The surface that this minibinder covers on its target, a P27 family phage terminase small subunit, runs from the N-terminal tail along a helix and into the loop beyond it. It mixes charged side chains with hydrophobic ones.

Target sequence: MRKLSKKAQIKHDLLQQLEVNNLYGMHYVDLVDDYMTMVDVKNKLAREIKKKGPMIEWQNSESQKGTKANPATKEFRETNKRMTELLKMLGLKEPVIEEGTEDDDI

Starting binder, 93 residues: SEKYKGMTPLETLLAILENTQSYIKFKRTYTGSYLQDVLKAAEKALKDGEITKAEFEAEKAEILREMKMYDEMYARMLEIVNPQVDAARKLLQ

The two are predicted to dock like this:
């Protein structure tokens, strides 16, 4: 059997958990879609952090400069938090992904 | 079960029918989405050179056949269940 993409494995793991828990309403499926949107957001933030680093330099003037956290780092942590809260609200466990699955390109 | 406690027989029937309807709609969506992702994986395997075009076309044909078969199966189930839900709702009006 051919291995599904990482995102597809996440989506179908969560949908299978909905089925096992007898959560058939379309609003549950919509919430899984929301989770998948946050996966996309998280992946984009991870790429920005990889490109620019977790700390970035700033300079407003010759005397006002320094290093600050990349704003995407905070947004990445907040996205992870919201994803975990959504799973908890639905009573679902972290999705299981087959070992060796490559990250999806966006 | 405890889920139906305190309900009249007709209310219980409607709840069972609505739950069945919801399940069929859920399975139709889930199965379709799954098979679409299986097709995407086959497309990637062709692009990556893991399978030949002939192997891909055979696999694609089978996936499309399964997609049609399951979608039609769930559609036929809904043709049966939908009028039953409608009838039970009218009786409760």
């Amino acid at each position: 059997m051919r291995k599904l993409s990482k995102k597809a494995q996440i989506k179908h793991d969560l949908l299978q958990q909905l089925e096992v828990n007898n959560l058939y309403g379309m609003h549950y499926v919509d919430l899984v879609d929301d989770y998948m949107t946050m996966v996309d957001v998280k992946n984009k933030l991870a790429r920005e952090i990889k490109k620019k680093g977790p700390m970035i330099e700033w300079q407003n003037s010759e005397s006002q400069k320094g290093t600050k956290a990349n704003p995407a780092t905070k947004e990445f942590r907040e996205t992870n938090k919201r994803m975990t809260e959504l799973l908890k609200m639905l009573g679902l466990k972290e999705p299981v992904i087959e070992e060796g699955t490559e990250d999806d390109d966006i | 079960s405890e889920k139906y406690k305190g309900m009249t027989p007709l209310e219980t029937l409607l709840a069972i029918l609505e739950n069945t309807q919801s399940y069929i709609k859920f399975k139709r969506t889930y199965t379709g989405s799954y098979l679409q992702d299986v097709l995407k994986a086959a497309e990637k395997a062709l692009k990556d050179g893991e399978i030949t075009k002939a192997e891909f076309e055979a696999e694609k044909a089978e996936i499309l056949r399964e997609m049609k078969m399951y979608d039609e199966m769930y559609a036929r189930m809904l043709e049966i269940v939908n009028p039953q839900v409608d009838a039970a709702r009218k009786l409760l009006q």

The binder initially lays its first helix along this surface. At one end, its Y23 and F26 meet target Y24, and its K27 pairs with target E19. In the middle, its Y34 and D37 meet target H12. At the other end, its A41, A45, I51 and E59 gather around target R2. Every structure and binding outcome described here comes from a computational prediction, not from a measurement. Each candidate is made from the best design so far, the incumbent, and compared with it.

The double change Y23G and F26K is predicted to hurt binding severely. In the incumbent, both rings lie against target Y24, and F26 also reaches target L18, E19 and V29. The candidate cannot be placed reliably on the target. Glycine removes one ring and lysine puts a charge in place of the other, which probably strips this end of its hydrophobic packing.

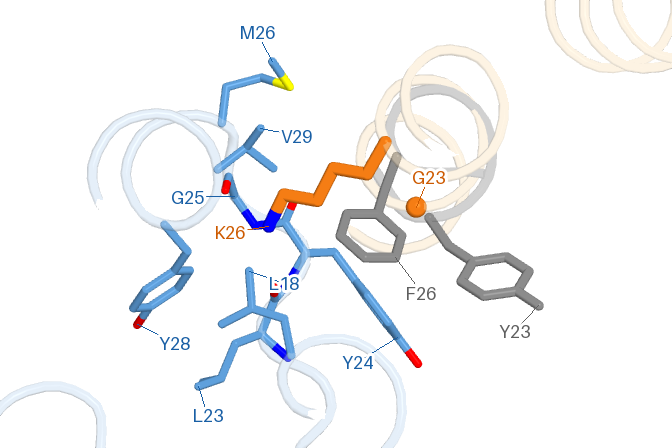
F26K and Y23G, overlaid on the incumbent's pose near target L18, Y24 and V29, with old side chains gray, new ones orange and target residues blue. The close-ups each come from a single predicted structure, whose polar contacts are dashed; the text counts only contacts that most of the models share.

With F26V and A45D in place, the binder is predicted to underperform the incumbent, and its docking is uncertain. Valine is hydrophobic but probably too short to span the patch that phenylalanine covers. Aspartate replaces an alanine resting on target R2, so either mutation could be responsible.

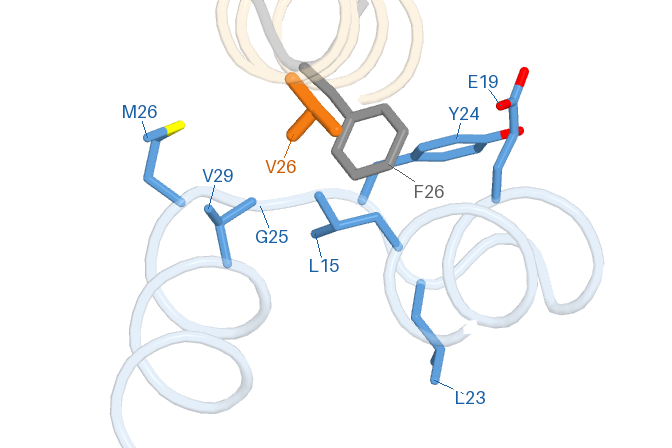
F26V, with target L15, E19, Y24 and V29.

Y34R with D37N seems to diminish predicted affinity sharply. Binder Y34 sits against target L4 and H12, while D37 touches target A8, forms a salt bridge with K11 and hydrogen bonds to H12. No dependable complex emerges for the candidate. Adding a positive charge and removing a negative one beside a target lysine is a plausible cause.

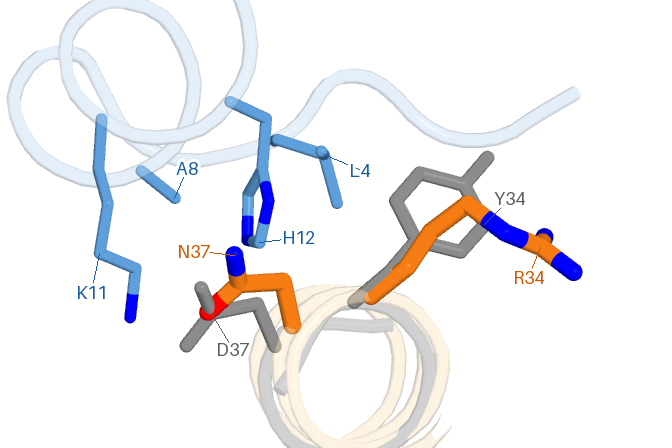
Y34R and D37N, overlaid on the incumbent's pose near target L4, A8, K11 and H12.

Under A41R and I51K, modelled affinity for the target goes down steeply. Both original residues touch target R2, one from the first helix and one from the following loop. The new contacts are uncertain, but two long, positive side chains would be expected to repel that arginine.

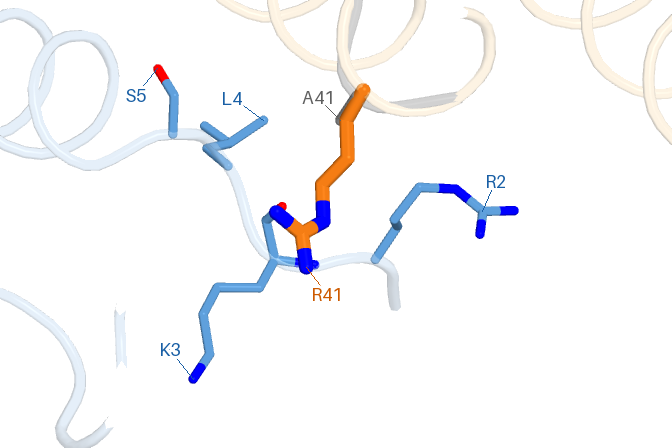
A41R, overlaid on the incumbent's pose beside target residues R2 to S5.

Predicted affinity for the S22A variant goes up. The serine, in the first helix, only grazes target Y24, and the alanine only grazes target M26, but the binder shifts. Its N19 gains a hydrogen bond to the backbone of target M26, and its Y23 reaches target G25 and M26, while its F26 leaves target L18, E19 and Y24. Alanine's preference for helices may contribute, since its own contact explains little. This candidate becomes the incumbent.

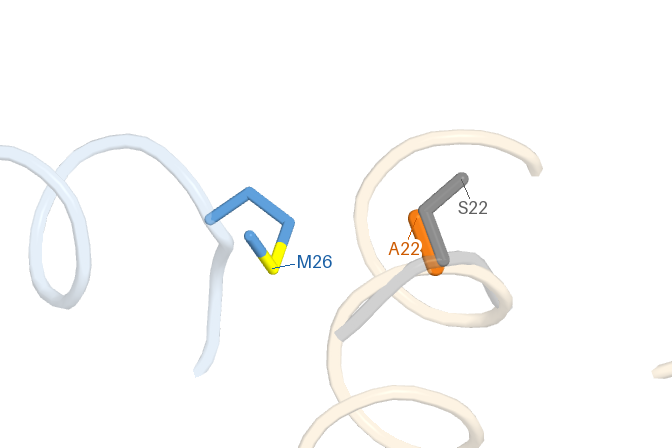
S22A beside target M26, with the old binder overlaid on the new pose.

The mutant carrying K27Y and A42D is classed by the prediction as strongly affinity-reducing. Binder K27 forms a salt bridge with target E19, which tyrosine cannot replace, whereas A42 merely brushes target R2. The lost charge pair is the more obvious suspect, but the mutations come together and the candidate has no trustworthy pose.

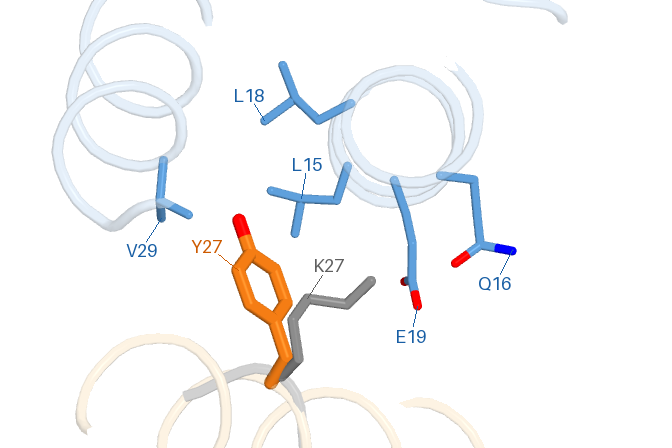
K27Y, overlaid on the incumbent's pose near target L15, Q16 and E19.

The combined A45W and E59A change greatly hurts computed binding. From the binder's second helix, E59 forms a salt bridge with target R2, which A45 touches lightly. Where the candidate docks is unclear. Removing the arginine's charge partner while adding a bulky ring nearby may dismantle the site that holds it.

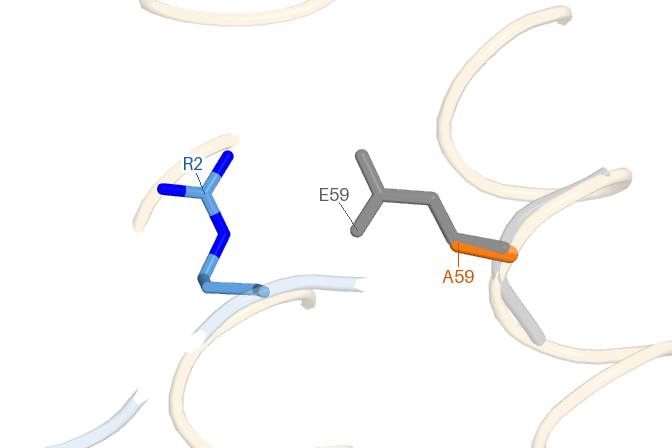
E59A, overlaid on the incumbent's pose beside target R2.

With K3R and M73G in place, the binder falls far short of the incumbent in the prediction. Binder K3, in a loop, has no consistent target contact, and M73, in the second helix, only skims target E19. These contacts do not explain the loss, and no reliable pose is found. Glycine within a helix may destabilize the binder itself.

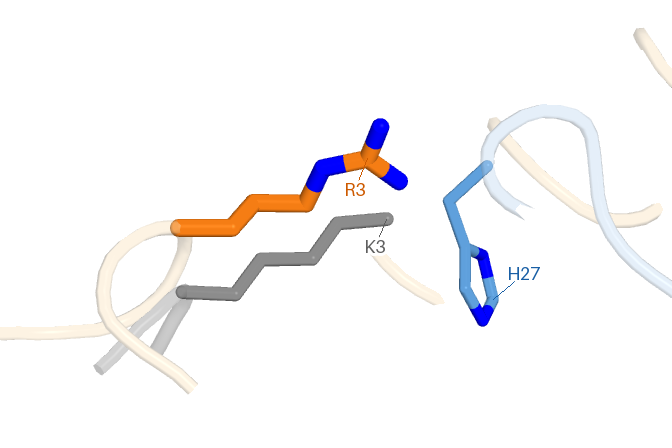
K3R, overlaid on the incumbent's pose, with target H27.

Y34V seems to diminish modelled affinity. The tyrosine lies against target L4, A8 and H12, whereas the valine meets target A46, K50 and F76 in a different binding arrangement. That a single mutation relocates the binder suggests that the large ring helps to hold it at the original site.

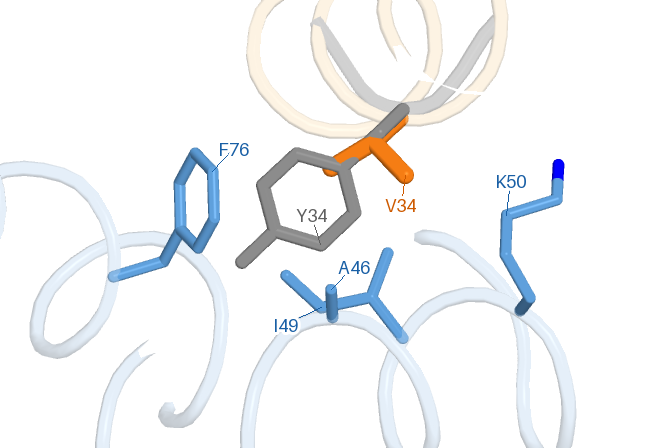
Y34V with target A46, K50 and F76, the old binder overlaid on the new pose.

Under T29V and V38Q, predicted affinity goes up. Binder T29 has no lasting contact, but valine there packs against target M26. Binder V38 touches target M1, R2 and L4; glutamine keeps the L4 contact and hydrogen bonds to the backbone of R2. The pose also shifts: binder N19 moves from target M26 to Y24, binder Y23 trades target G25 and M26 for a hydrogen bond to E19, and binder F26 regains target L18. The added hydrophobic contact and the backbone bond could each help, and both mutations are carried forward.

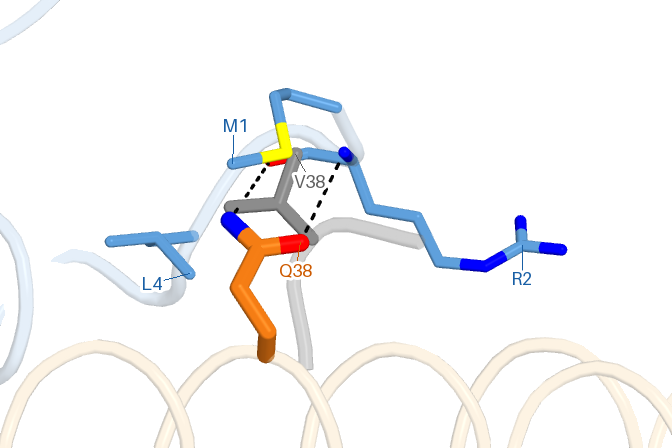
V38Q, with target M1, R2 and L4.

Predicted affinity for the A41D variant drops sharply. Like the alanine, the aspartate touches target R2, and it adds contact with target L4 and a hydrogen bond to the backbone of S5. However, binder Q38 loses its backbone bond and its L4 contact, and E59 no longer lies against target R2. The new interactions appear to displace more valuable ones, even though an acid near an arginine looks attractive.

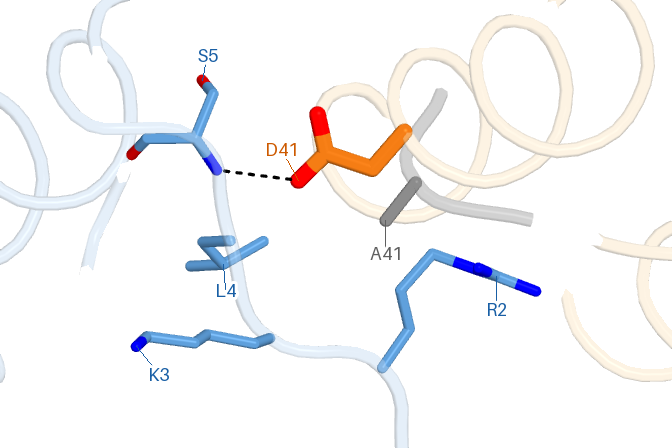
A41D, with target R2, K3, L4 and S5.

The Y23D mutant is computed to be strongly affinity-reducing. The tyrosine hydrogen bonds to target E19 and rests against both E19 and Y24. Aspartate still touches Y24 but brings a negative charge close to the glutamate, probably turning an attraction into a repulsion.

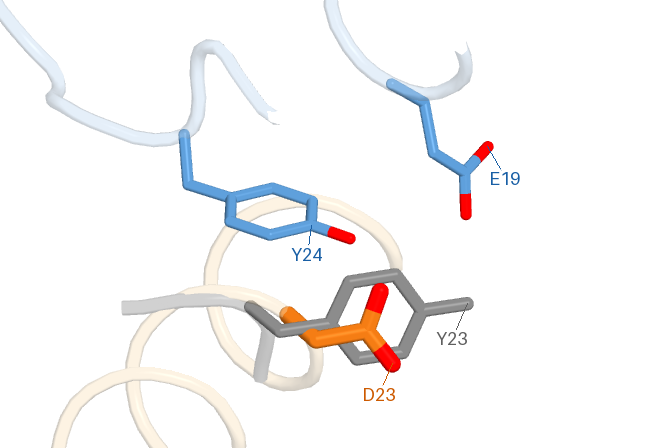
Y23D, with target E19 and Y24.

The paired F26N and D37T change is expected to hurt binding badly. In the incumbent, F26 covers target L15, L18, E19, Y24 and V29, and D37 bonds to target K11 and H12. The candidate finds no convincing placement. A small amide is a poor substitute for a hydrophobic ring, and threonine cannot form a salt bridge, so both may contribute.

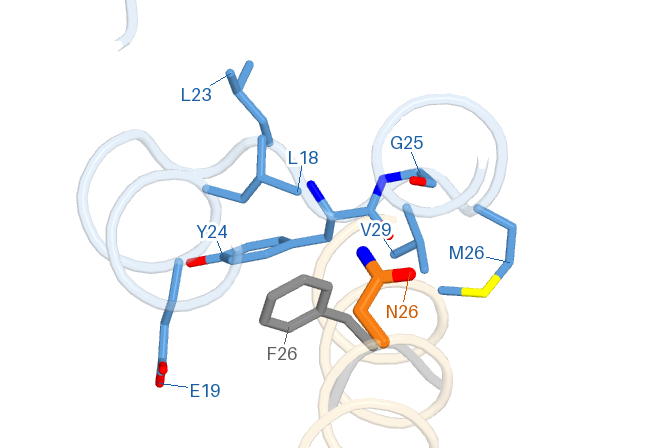
F26N, overlaid on the incumbent's pose near target L18, E19, Y24 and V29.

With Y34W in place, the binder roughly matches the incumbent in predicted affinity. Tryptophan keeps the tyrosine's contacts with target M1 and H12 but not L4. Binder V29 also parts from target M26, and binder Q38 from target L4. Another large aromatic thus seems acceptable where valine is not, but it brings no clear gain and Y34 stays.

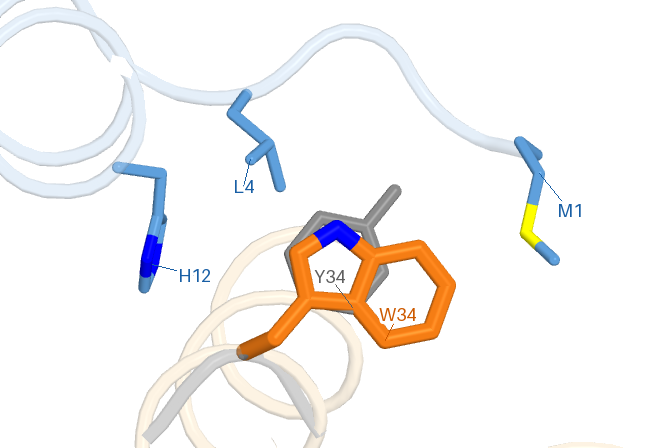
Y34W, with target M1, L4 and H12.

A22V seems to diminish computed affinity greatly. Alanine scarcely reaches target Y24, whereas valine packs against it, and binder Y30 loses contact with target H12. Valine's branched side chain may crowd the interface, and like serine it favors a helix less than alanine does.

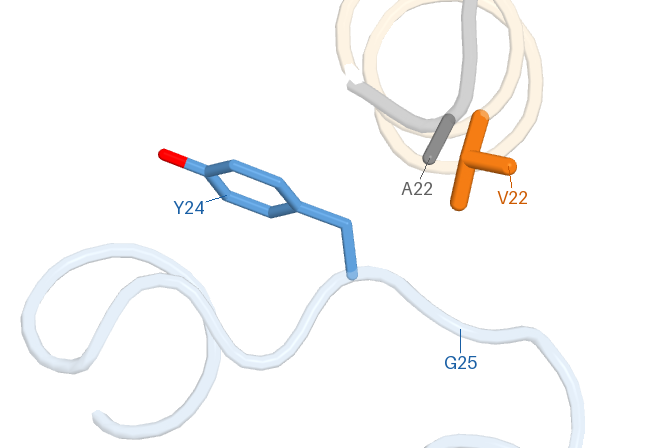
A22V, with target Y24 and G25.

Under K25H and Q38Y, modelled affinity goes down. Binder position 25 only grazes target M26 with either side chain. Tyrosine at 38 touches target M1, R2 and L4 but lacks glutamine's backbone hydrogen bond; meanwhile binder F26 loses target L15, and binder Y34 loses target M1. The missing bond is a reasonable explanation, although an effect of K25H cannot be excluded.

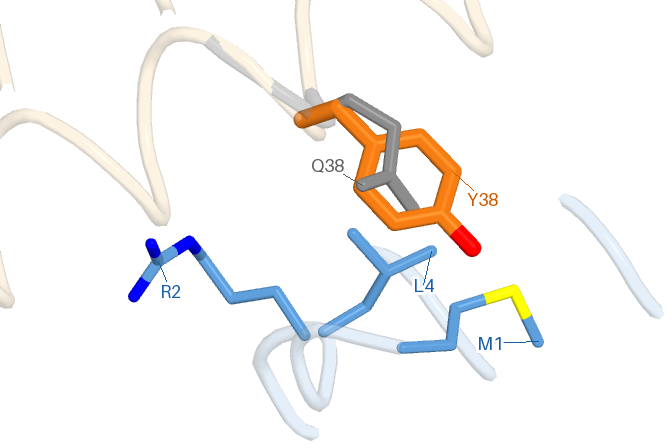
Q38Y, with target M1, R2 and L4.

Predicted affinity for the variant with Y30T and S33L goes up. Binder Y30 touches target H12, L15 and Q16, and threonine keeps only L15. Binder S33 gives up a hydrogen bond to target K11, and leucine just brushes target H12 and L15. Elsewhere, binder Q38 gains packing against target R2, and F26 loses target L15. The contacts do not readily explain the gain, though moving bulk one turn along the helix may let it seat better. Both mutations pass into the new incumbent.

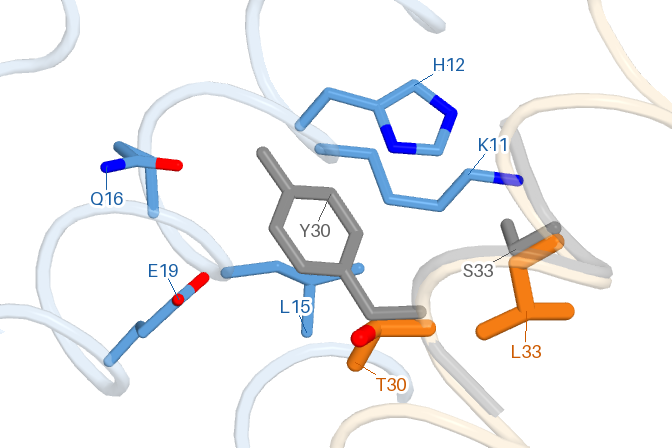
Y30T and S33L, with target K11, H12, L15 and Q16.

The mutant with Y34S and A41Y is predicted to be strongly affinity-reducing. Serine removes the ring that covers target M1, L4 and H12, while tyrosine replaces the small alanine against target R2. Without a credible pose the cause is uncertain, but a gap at one position and crowding at the other would fit the earlier candidates.

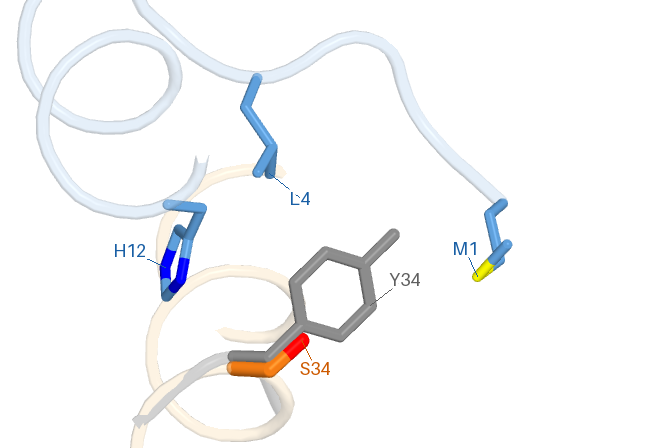
Y34S, overlaid on the incumbent's pose near target M1, L4 and H12.

The joint T30F and E59Q change hurts predicted binding severely. Binder T30 rests on target L15, and E59 both lies against target R2 and forms a salt bridge with it. The candidate's position is unresolved. Glutamine keeps roughly the shape of glutamate without its charge, and phenylalanine restores bulk at 30, now beside L33; either could be costly.

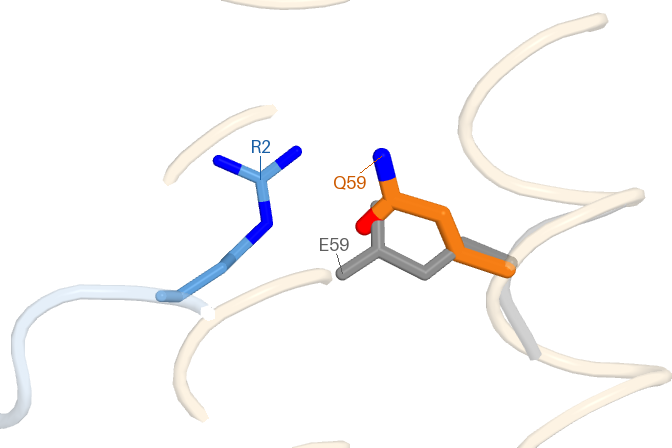
E59Q, overlaid on the incumbent's pose beside target R2.

The best design overall carries S22A, T29V, Y30T, S33L and V38Q. It is predicted to bind far better than the starting design, and its interface is modelled with confidence.

Final sequence: SEKYKGMTPLETLLAILENTQAYIKFKRVTTGLYLQDQLKAAEKALKDGEITKAEFEAEKAEILREMKMYDEMYARMLEIVNPQVDAARKLLQ

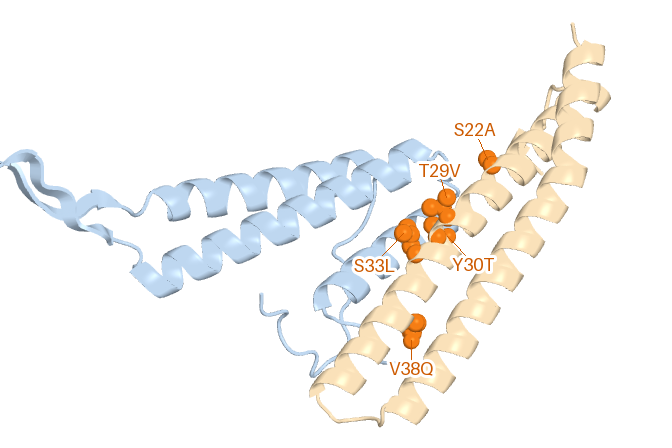
The whole final complex, with the target pale blue, the binder pale orange and the side chains that differ from the start as orange spheres.

The predictions favor a binder that engages three neighboring regions of this target. The first is the largely hydrophobic patch of target L18, Y24, M26 and V29, bordered by E19. Here the favored binder presents aromatic rings at 23 and 26, with Y23 hydrogen bonding to target E19 and a positive K27 pairing with it. Alanine is preferred to serine or valine at 22, and an acid at 23 is best avoided. Valine at 29 extends the packing, although its benefit is seen only together with V38Q.

The second region is the target helix around K11, H12 and L15. The predictions favor a large aromatic at binder position 34, either tyrosine or tryptophan, and retention of the aspartate at 37. Threonine at 30 and leucine at 33 are favored as a pair.

The third is the target's tail around R2. It is best served by binder glutamine at 38 to bond with the backbone, a small alanine at 41, a hydrophobic residue at 51 and a negative charge at 59. Candidates that put charge or bulk at 41, or neutralize 59, all fare much worse. The evidence for binder positions 26, 27, 37, 38, 51 and 59 comes from paired mutations, so their individual roles remain inferences. Across the site, the predictions favor preserving the key rings and charge pairs over adding contacts that disturb them.